Student: The target is thioredoxin from Annandia, and the site combines a strand, greasy and aromatic side chains, and several lysines. How can a nanobody satisfy backbone hydrogen bonds, nonpolar surface and charge at once?

Target: MSKKNKNIINVENDNIDIILKKSNKLILLDFWASWCNPCKIQLSIIEEIYIEYYKKIEIYKINIDYNKNTVLKYNIKSIPTIFFFKCKKLLYKTNGIKNKKDLCNLINKFSEF

Starting nanobody: QVQLQESGGGLVQAGGSLRLSCAASGRTLSDYSMGWFRQAPGKEREFVAAISRSGGSTYDADSVKGRFAISRDNAKNTVYLQMNSLKPEDTAVYYCAALRHDGLATVRQLYDYWGQGTQVTVSS

Tutor: Every structure and binding outcome here is computed rather than measured. Numbering runs sequentially along each chain, and edits are always to the binder. Initially, its CDR3 loop hydrogen-bonds along the target's Leu90 to Lys93 and covers nonpolar surface around Phe110 and Phe113.

Student: Does tyrosine in place of Ala105 make a weaker or stronger partner?

Tutor: Much weaker, by prediction. This CDR3 alanine rests against the target's Tyr92, and the variant has no reliable pose, suggesting too little room for a ring.

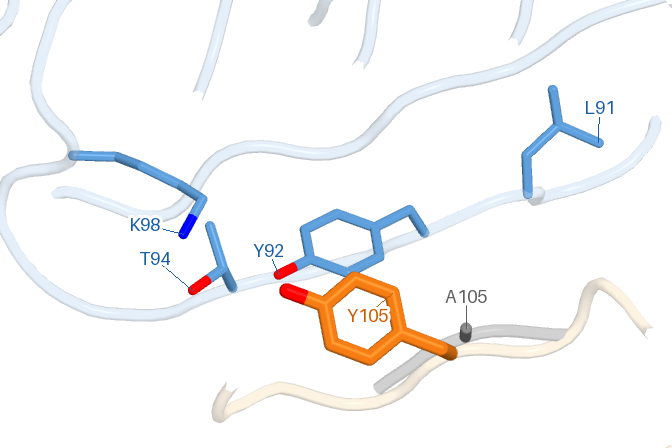
Tyrosine in place of Ala105, overlaid on the earlier pose near the target's Tyr92, with the old side chain gray, the new orange and target residues blue. Here and below, any dashes link polar atoms that lie close in one sampled model; the discussion ignores those that don't recur across predictions.

Student: With alanine in place of Gln109, does binding go down?

Tutor: Yes, predicted binding drops. Both CDR3 side chains contact the target's Phe113, but alanine probably covers less of the ring.

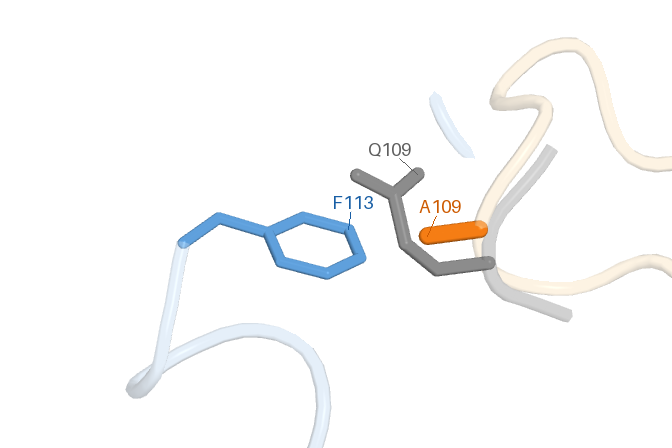
Alanine in place of Gln109, beside the target's Phe113.

Student: Would serine in place of both Asp102 and Gly103, plus histidine in place of Leu110, change binding?

Tutor: Yes, it is modelled as far weaker, with no dependable pose. The original CDR3 residues provide, respectively, a salt bridge to the target's Lys98, a backbone hydrogen bond to Tyr92, and packing against Leu106, Lys109 and Phe110. Any of these could be at stake.

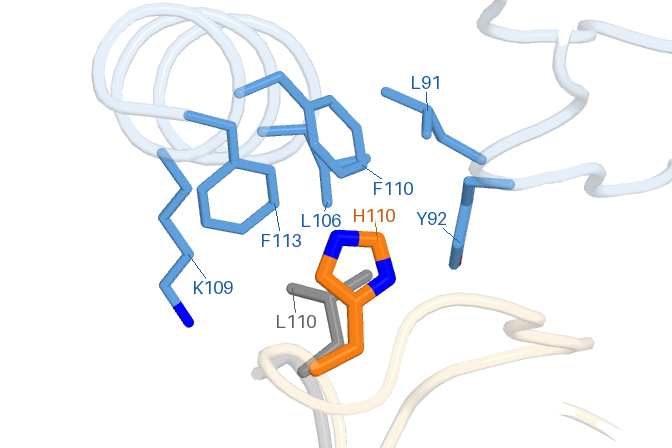
Histidine in place of Leu110, overlaid on the earlier pose near the target's Leu106, Lys109 and Phe110.

Student: Would asparagine in place of Ser52, with methionine in place of both Leu104 and Leu110, hurt?

Tutor: No, it should help, and this becomes the current lead. Position 52, in CDR2, makes no steady contact either way, and Met104 keeps the backbone pairing and packing with the target's Lys93. Met110 trades the target's Leu106 for Tyr92 and Phe113, perhaps because its flexible chain fits among rings. The binder's Ser57 also gains a hydrogen bond to the target's Asn95. No single edit can take the credit.

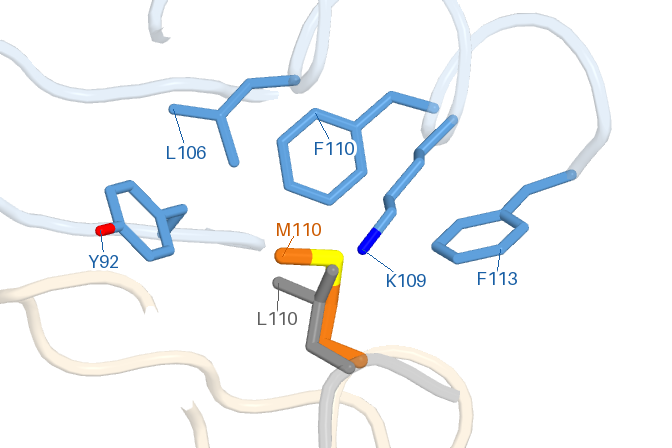
Methionine in place of Leu110, among the target's Tyr92, Phe110 and Phe113.

Student: Would valine in place of Asp102, asparagine in place of Gly103 and proline in place of Ala105 be preferred?

Tutor: No, the current lead is predicted to bind far better. All three original residues contact the target's Tyr92, the first two through their backbones. The variant has no trustworthy pose, possibly because the loop changes shape.

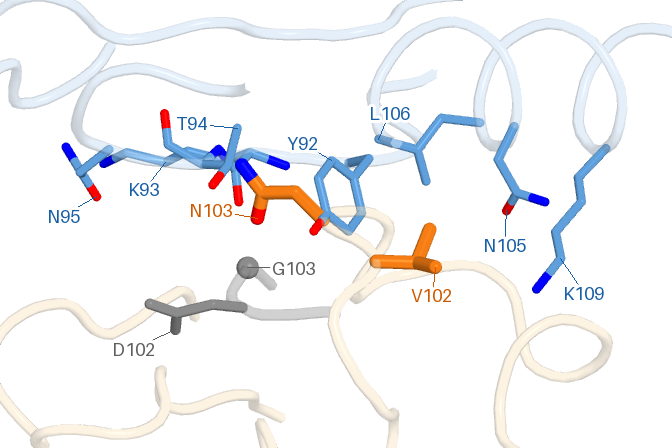
Asparagine in place of Gly103 and valine in place of Asp102, overlaid on the earlier pose near the target's Tyr92 and Thr94.

Student: Which way does binding move with glycine in place of Gln109?

Tutor: Downward, in the prediction. Glycine only grazes the target's Phe113. Together with the alanine result, this suggests that the ring needs a longer neighbor.

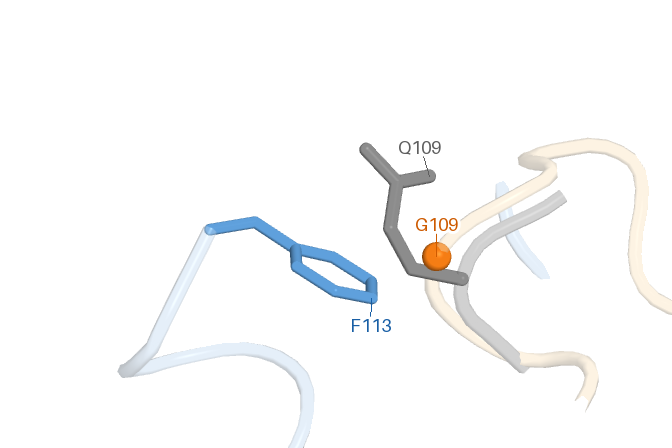
Glycine in place of Gln109, beside the target's Phe113.

Student: Do tyrosine in place of Leu99, asparagine in place of Asp102 and histidine in place of Thr106 weaken or strengthen binding?

Tutor: They are predicted to weaken it greatly, leaving no credible pose. In CDR3, Leu99 merely brushes the target's Tyr92, whereas Asp102 hydrogen-bonds to Tyr92, Thr94 and Lys98, and Thr106 to the backbone of Leu90 and Leu91. Histidine may be unable to mimic threonine's short hydroxyl reach, though this round cannot isolate that.

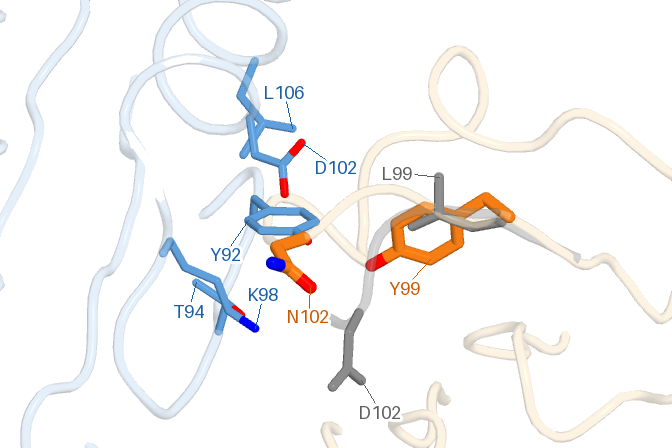
Asparagine in place of Asp102 and tyrosine in place of Leu99, overlaid on the earlier pose near the target's Tyr92 and Lys98.

Student: With glycine in place of Ala105, aspartate in place of Val107 and isoleucine in place of Met110, does binding fall?

Tutor: No, it stays about level in the model, so the current lead stands. Asp107 leaves the target's Phe113 for a salt bridge with Lys89, and Ile110 retains the aromatic contacts. Gly105 only skims the target, and two hydrogen bonds from the binder's Asp102 and Gly103 disappear. Gains and losses may cancel.

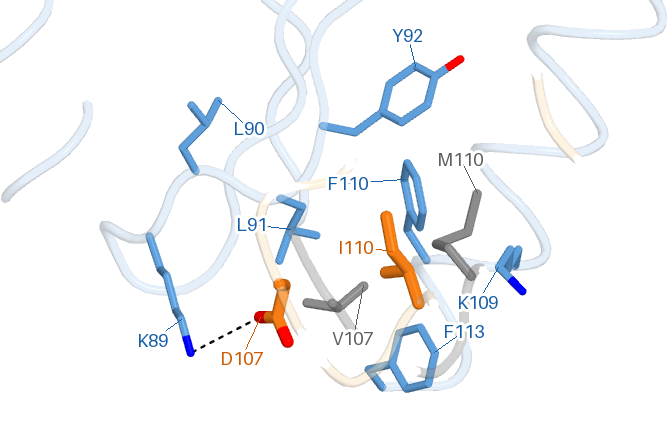
Isoleucine in place of Met110 and aspartate in place of Val107, near the target's Lys89, Phe110 and Phe113.

Student: Would glutamate in place of Tyr59, with asparagine in place of both Asp102 and Thr106, make a difference?

Tutor: Yes, expected binding is far weaker, and the pose is uncertain. Tyr59, in CDR2, lies against the target's Leu90, a greasy surface that plausibly suits a ring better than a charge. The two hydrogen-bonding CDR3 positions could equally be responsible.

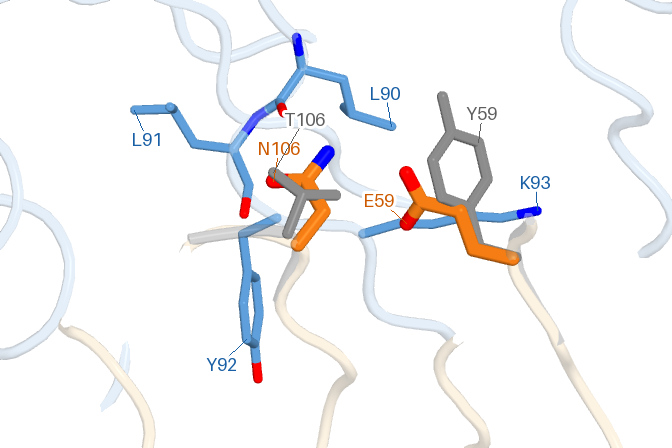
Asparagine in place of Thr106 and glutamate in place of Tyr59, overlaid on the earlier pose near the target's Leu90 and Leu91.

Student: Would glutamine in place of Gly103 hurt?

Tutor: Yes, it is predicted to hurt badly, with no convincing pose. Glycine's backbone hydrogen-bonds to the target's Tyr92. This lone edit suggests that the spot requires glycine's tiny size or unusual backbone angles.

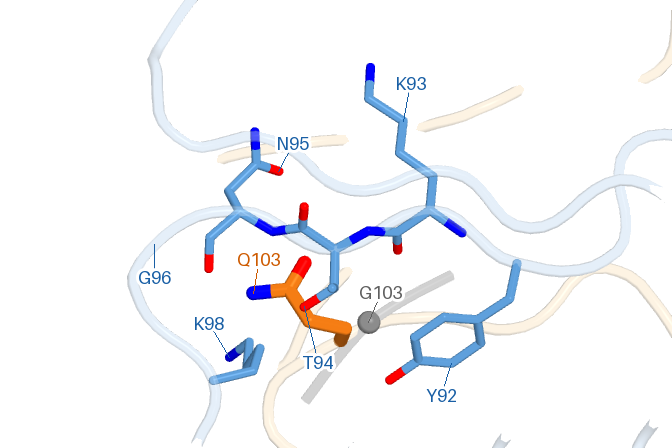
Glutamine in place of Gly103, overlaid on the earlier pose near the target's Tyr92 to Asn95.

Student: Would threonine in place of both Asp31 and Ser57, plus glycine in place of Leu99, be preferred?

Tutor: Yes, it is computed to bind better and becomes the current lead. Position 31, in CDR1, has no steady contact before or after. Thr57, in CDR2, packs against the target's Asn95 instead of hydrogen-bonding, and Gly99 gives up a faint contact. The binder's His101 and Gln109 gain hydrogen bonds to the target's Tyr92 and Lys109, respectively, while some packing is lost. The contacts do not reveal which edit helps.

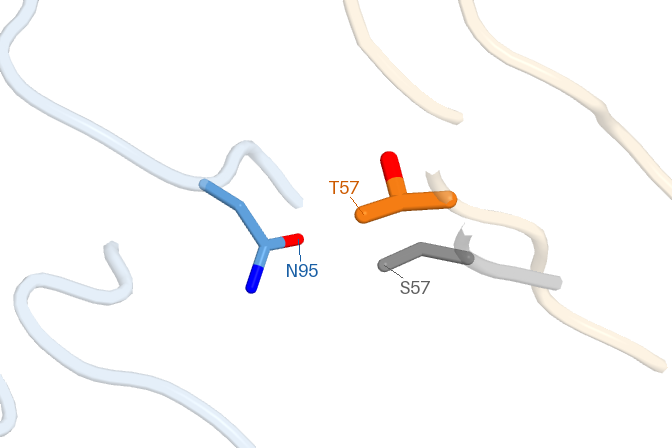
Threonine in place of Ser57, beside the target's Asn95.

Student: Where does binding go with tyrosine in place of Thr57, tryptophan in place of Tyr59 and phenylalanine in place of Ala105?

Tutor: Sharply downward, by prediction, without a reliable pose. The positions face the target's Asn95, Leu90 and Tyr92, respectively, and all grow. Crowding at 105 would echo the first round, but the others may contribute.

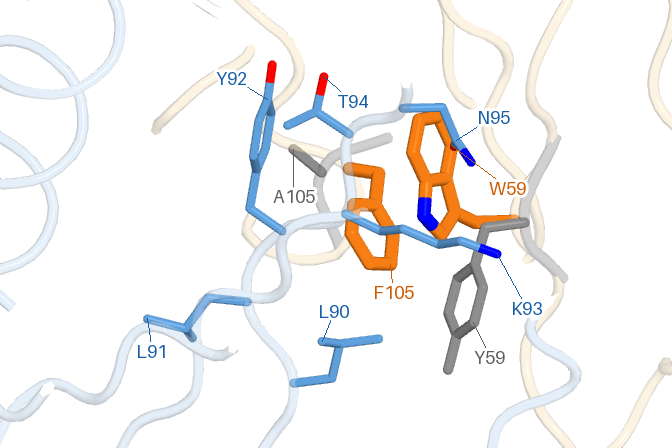
Phenylalanine in place of Ala105 and tryptophan in place of Tyr59, overlaid on the earlier pose near the target's Leu90 and Tyr92.

Student: Do glutamate in place of Met104, arginine in place of Ala105 and tryptophan in place of Val107 give a weaker or stronger partner?

Tutor: A far weaker one in the model, with no settled pose. The originals sit against the target's Lys93, Tyr92 and Phe113. Glutamate could in principle pair with lysine, but added bulk at the other positions may overwhelm any benefit.

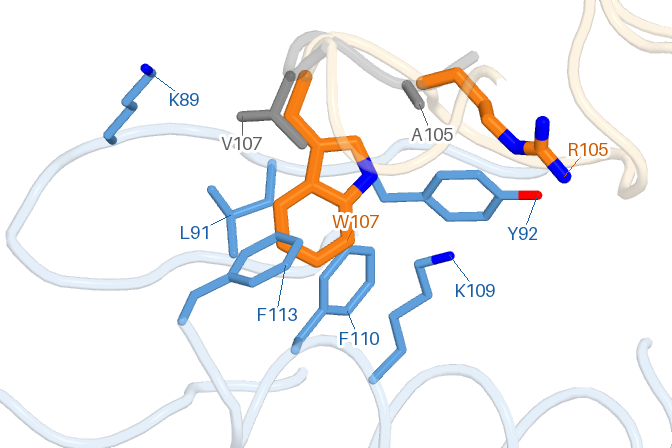
Tryptophan in place of Val107 and arginine in place of Ala105, overlaid on the earlier pose near the target's Tyr92 and Phe113.

Student: With aspartate in place of Thr57, does binding decline?

Tutor: No, predicted binding rises, making this the current lead. Threonine only packs against the target's Asn95, while aspartate hydrogen-bonds to it and forms a salt bridge with Lys93. That charge pairing probably outweighs the packing lost between the binder's Thr106 and the target's Leu91.

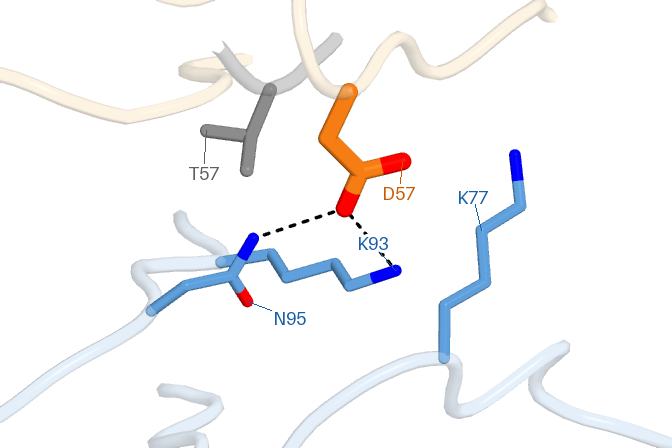
Aspartate in place of Thr57, near the target's Lys93 and Asn95.

Student: Would valine in place of Tyr59, serine in place of Asp102 and arginine in place of Met104 alter binding?

Tutor: Yes, it is expected to be much weaker, and no firm pose emerges. Valine may cover the target's Leu90 poorly, arginine may repel Lys93, and serine may disturb the backbone bonds to Tyr92 and Thr94.

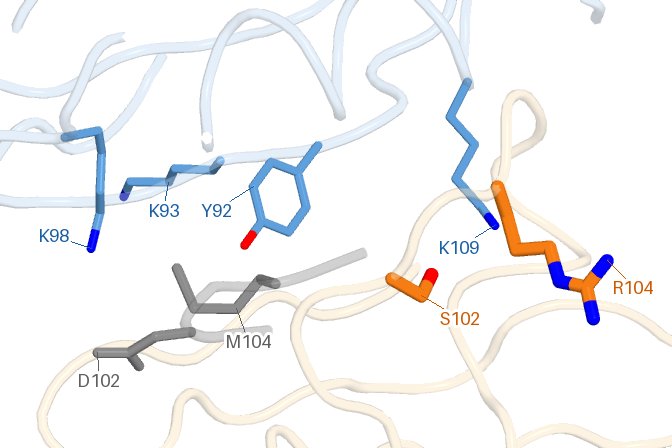
Arginine in place of Met104 and serine in place of Asp102, overlaid on the earlier pose near the target's Lys93 and Lys98.

Student: Would glutamine in place of Asn52, serine in place of Gly103 and alanine in place of Val107 hurt?

Tutor: Yes, the predicted loss is large, with no dependable pose. Asn52 hardly reaches the target's Asn95, and Val107 rests on Phe113. Losing Gly103 is a likely cause given the tenth round, though it is not isolated here.

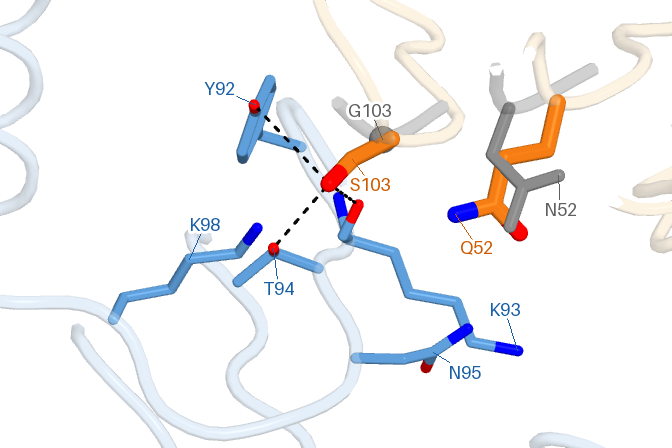
Serine in place of Gly103 and glutamine in place of Asn52, overlaid on the earlier pose near the target's Tyr92 and Asn95.

Student: Would tryptophan in place of Asp102, glycine in place of Met104 and leucine in place of Val107 be preferred?

Tutor: No, the current lead is modelled as far stronger, and the variant's pose is unresolved. Tryptophan may crowd the backbone bonds to the target's Tyr92 and Thr94, glycine has no side chain to lay against Lys93, and leucine may fit Phe113 differently.

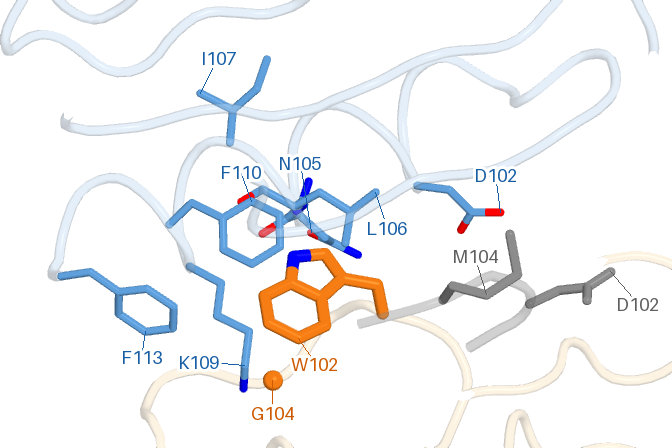
Tryptophan in place of Asp102 and glycine in place of Met104, overlaid on the earlier pose near the target's Leu106, Lys109 and Phe110.

Student: Which design is best overall?

Tutor: The one from round fourteen, with a confidently modelled interface and far better predicted binding than the start. It carries Thr31, Asn52, Asp57, Gly99, Met104 and Met110.

Final nanobody: QVQLQESGGGLVQAGGSLRLSCAASGRTLSTYSMGWFRQAPGKEREFVAAINRSGGDTYDADSVKGRFAISRDNAKNTVYLQMNSLKPEDTAVYYCAAGRHDGMATVRQMYDYWGQGTQVTVSS

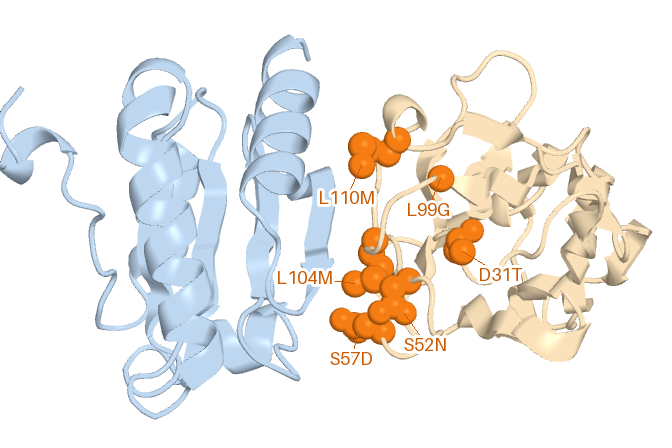
The final complex, with the target pale blue, the binder pale orange and side chains differing from the start as orange spheres.

Student: What does this target want from a binder?

Tutor: The predictions favor CDR3 hydrogen-bonded along the target's Leu90 to Thr94, with glycine at binder position 103 and a small residue at 105. They favor aspartate at 57 for the target's Lys93 and Asn95, and glutamine's reach at 109 for Phe113. Nonpolar side chains at 104 and 110 appear to suit the target's Lys93 stem and aromatic patch. The binder's Tyr59, Asp102 and Thr106 look worth keeping, though they change only alongside other edits. Avoid a side chain at 103, bulk at 105 and trimming at 109.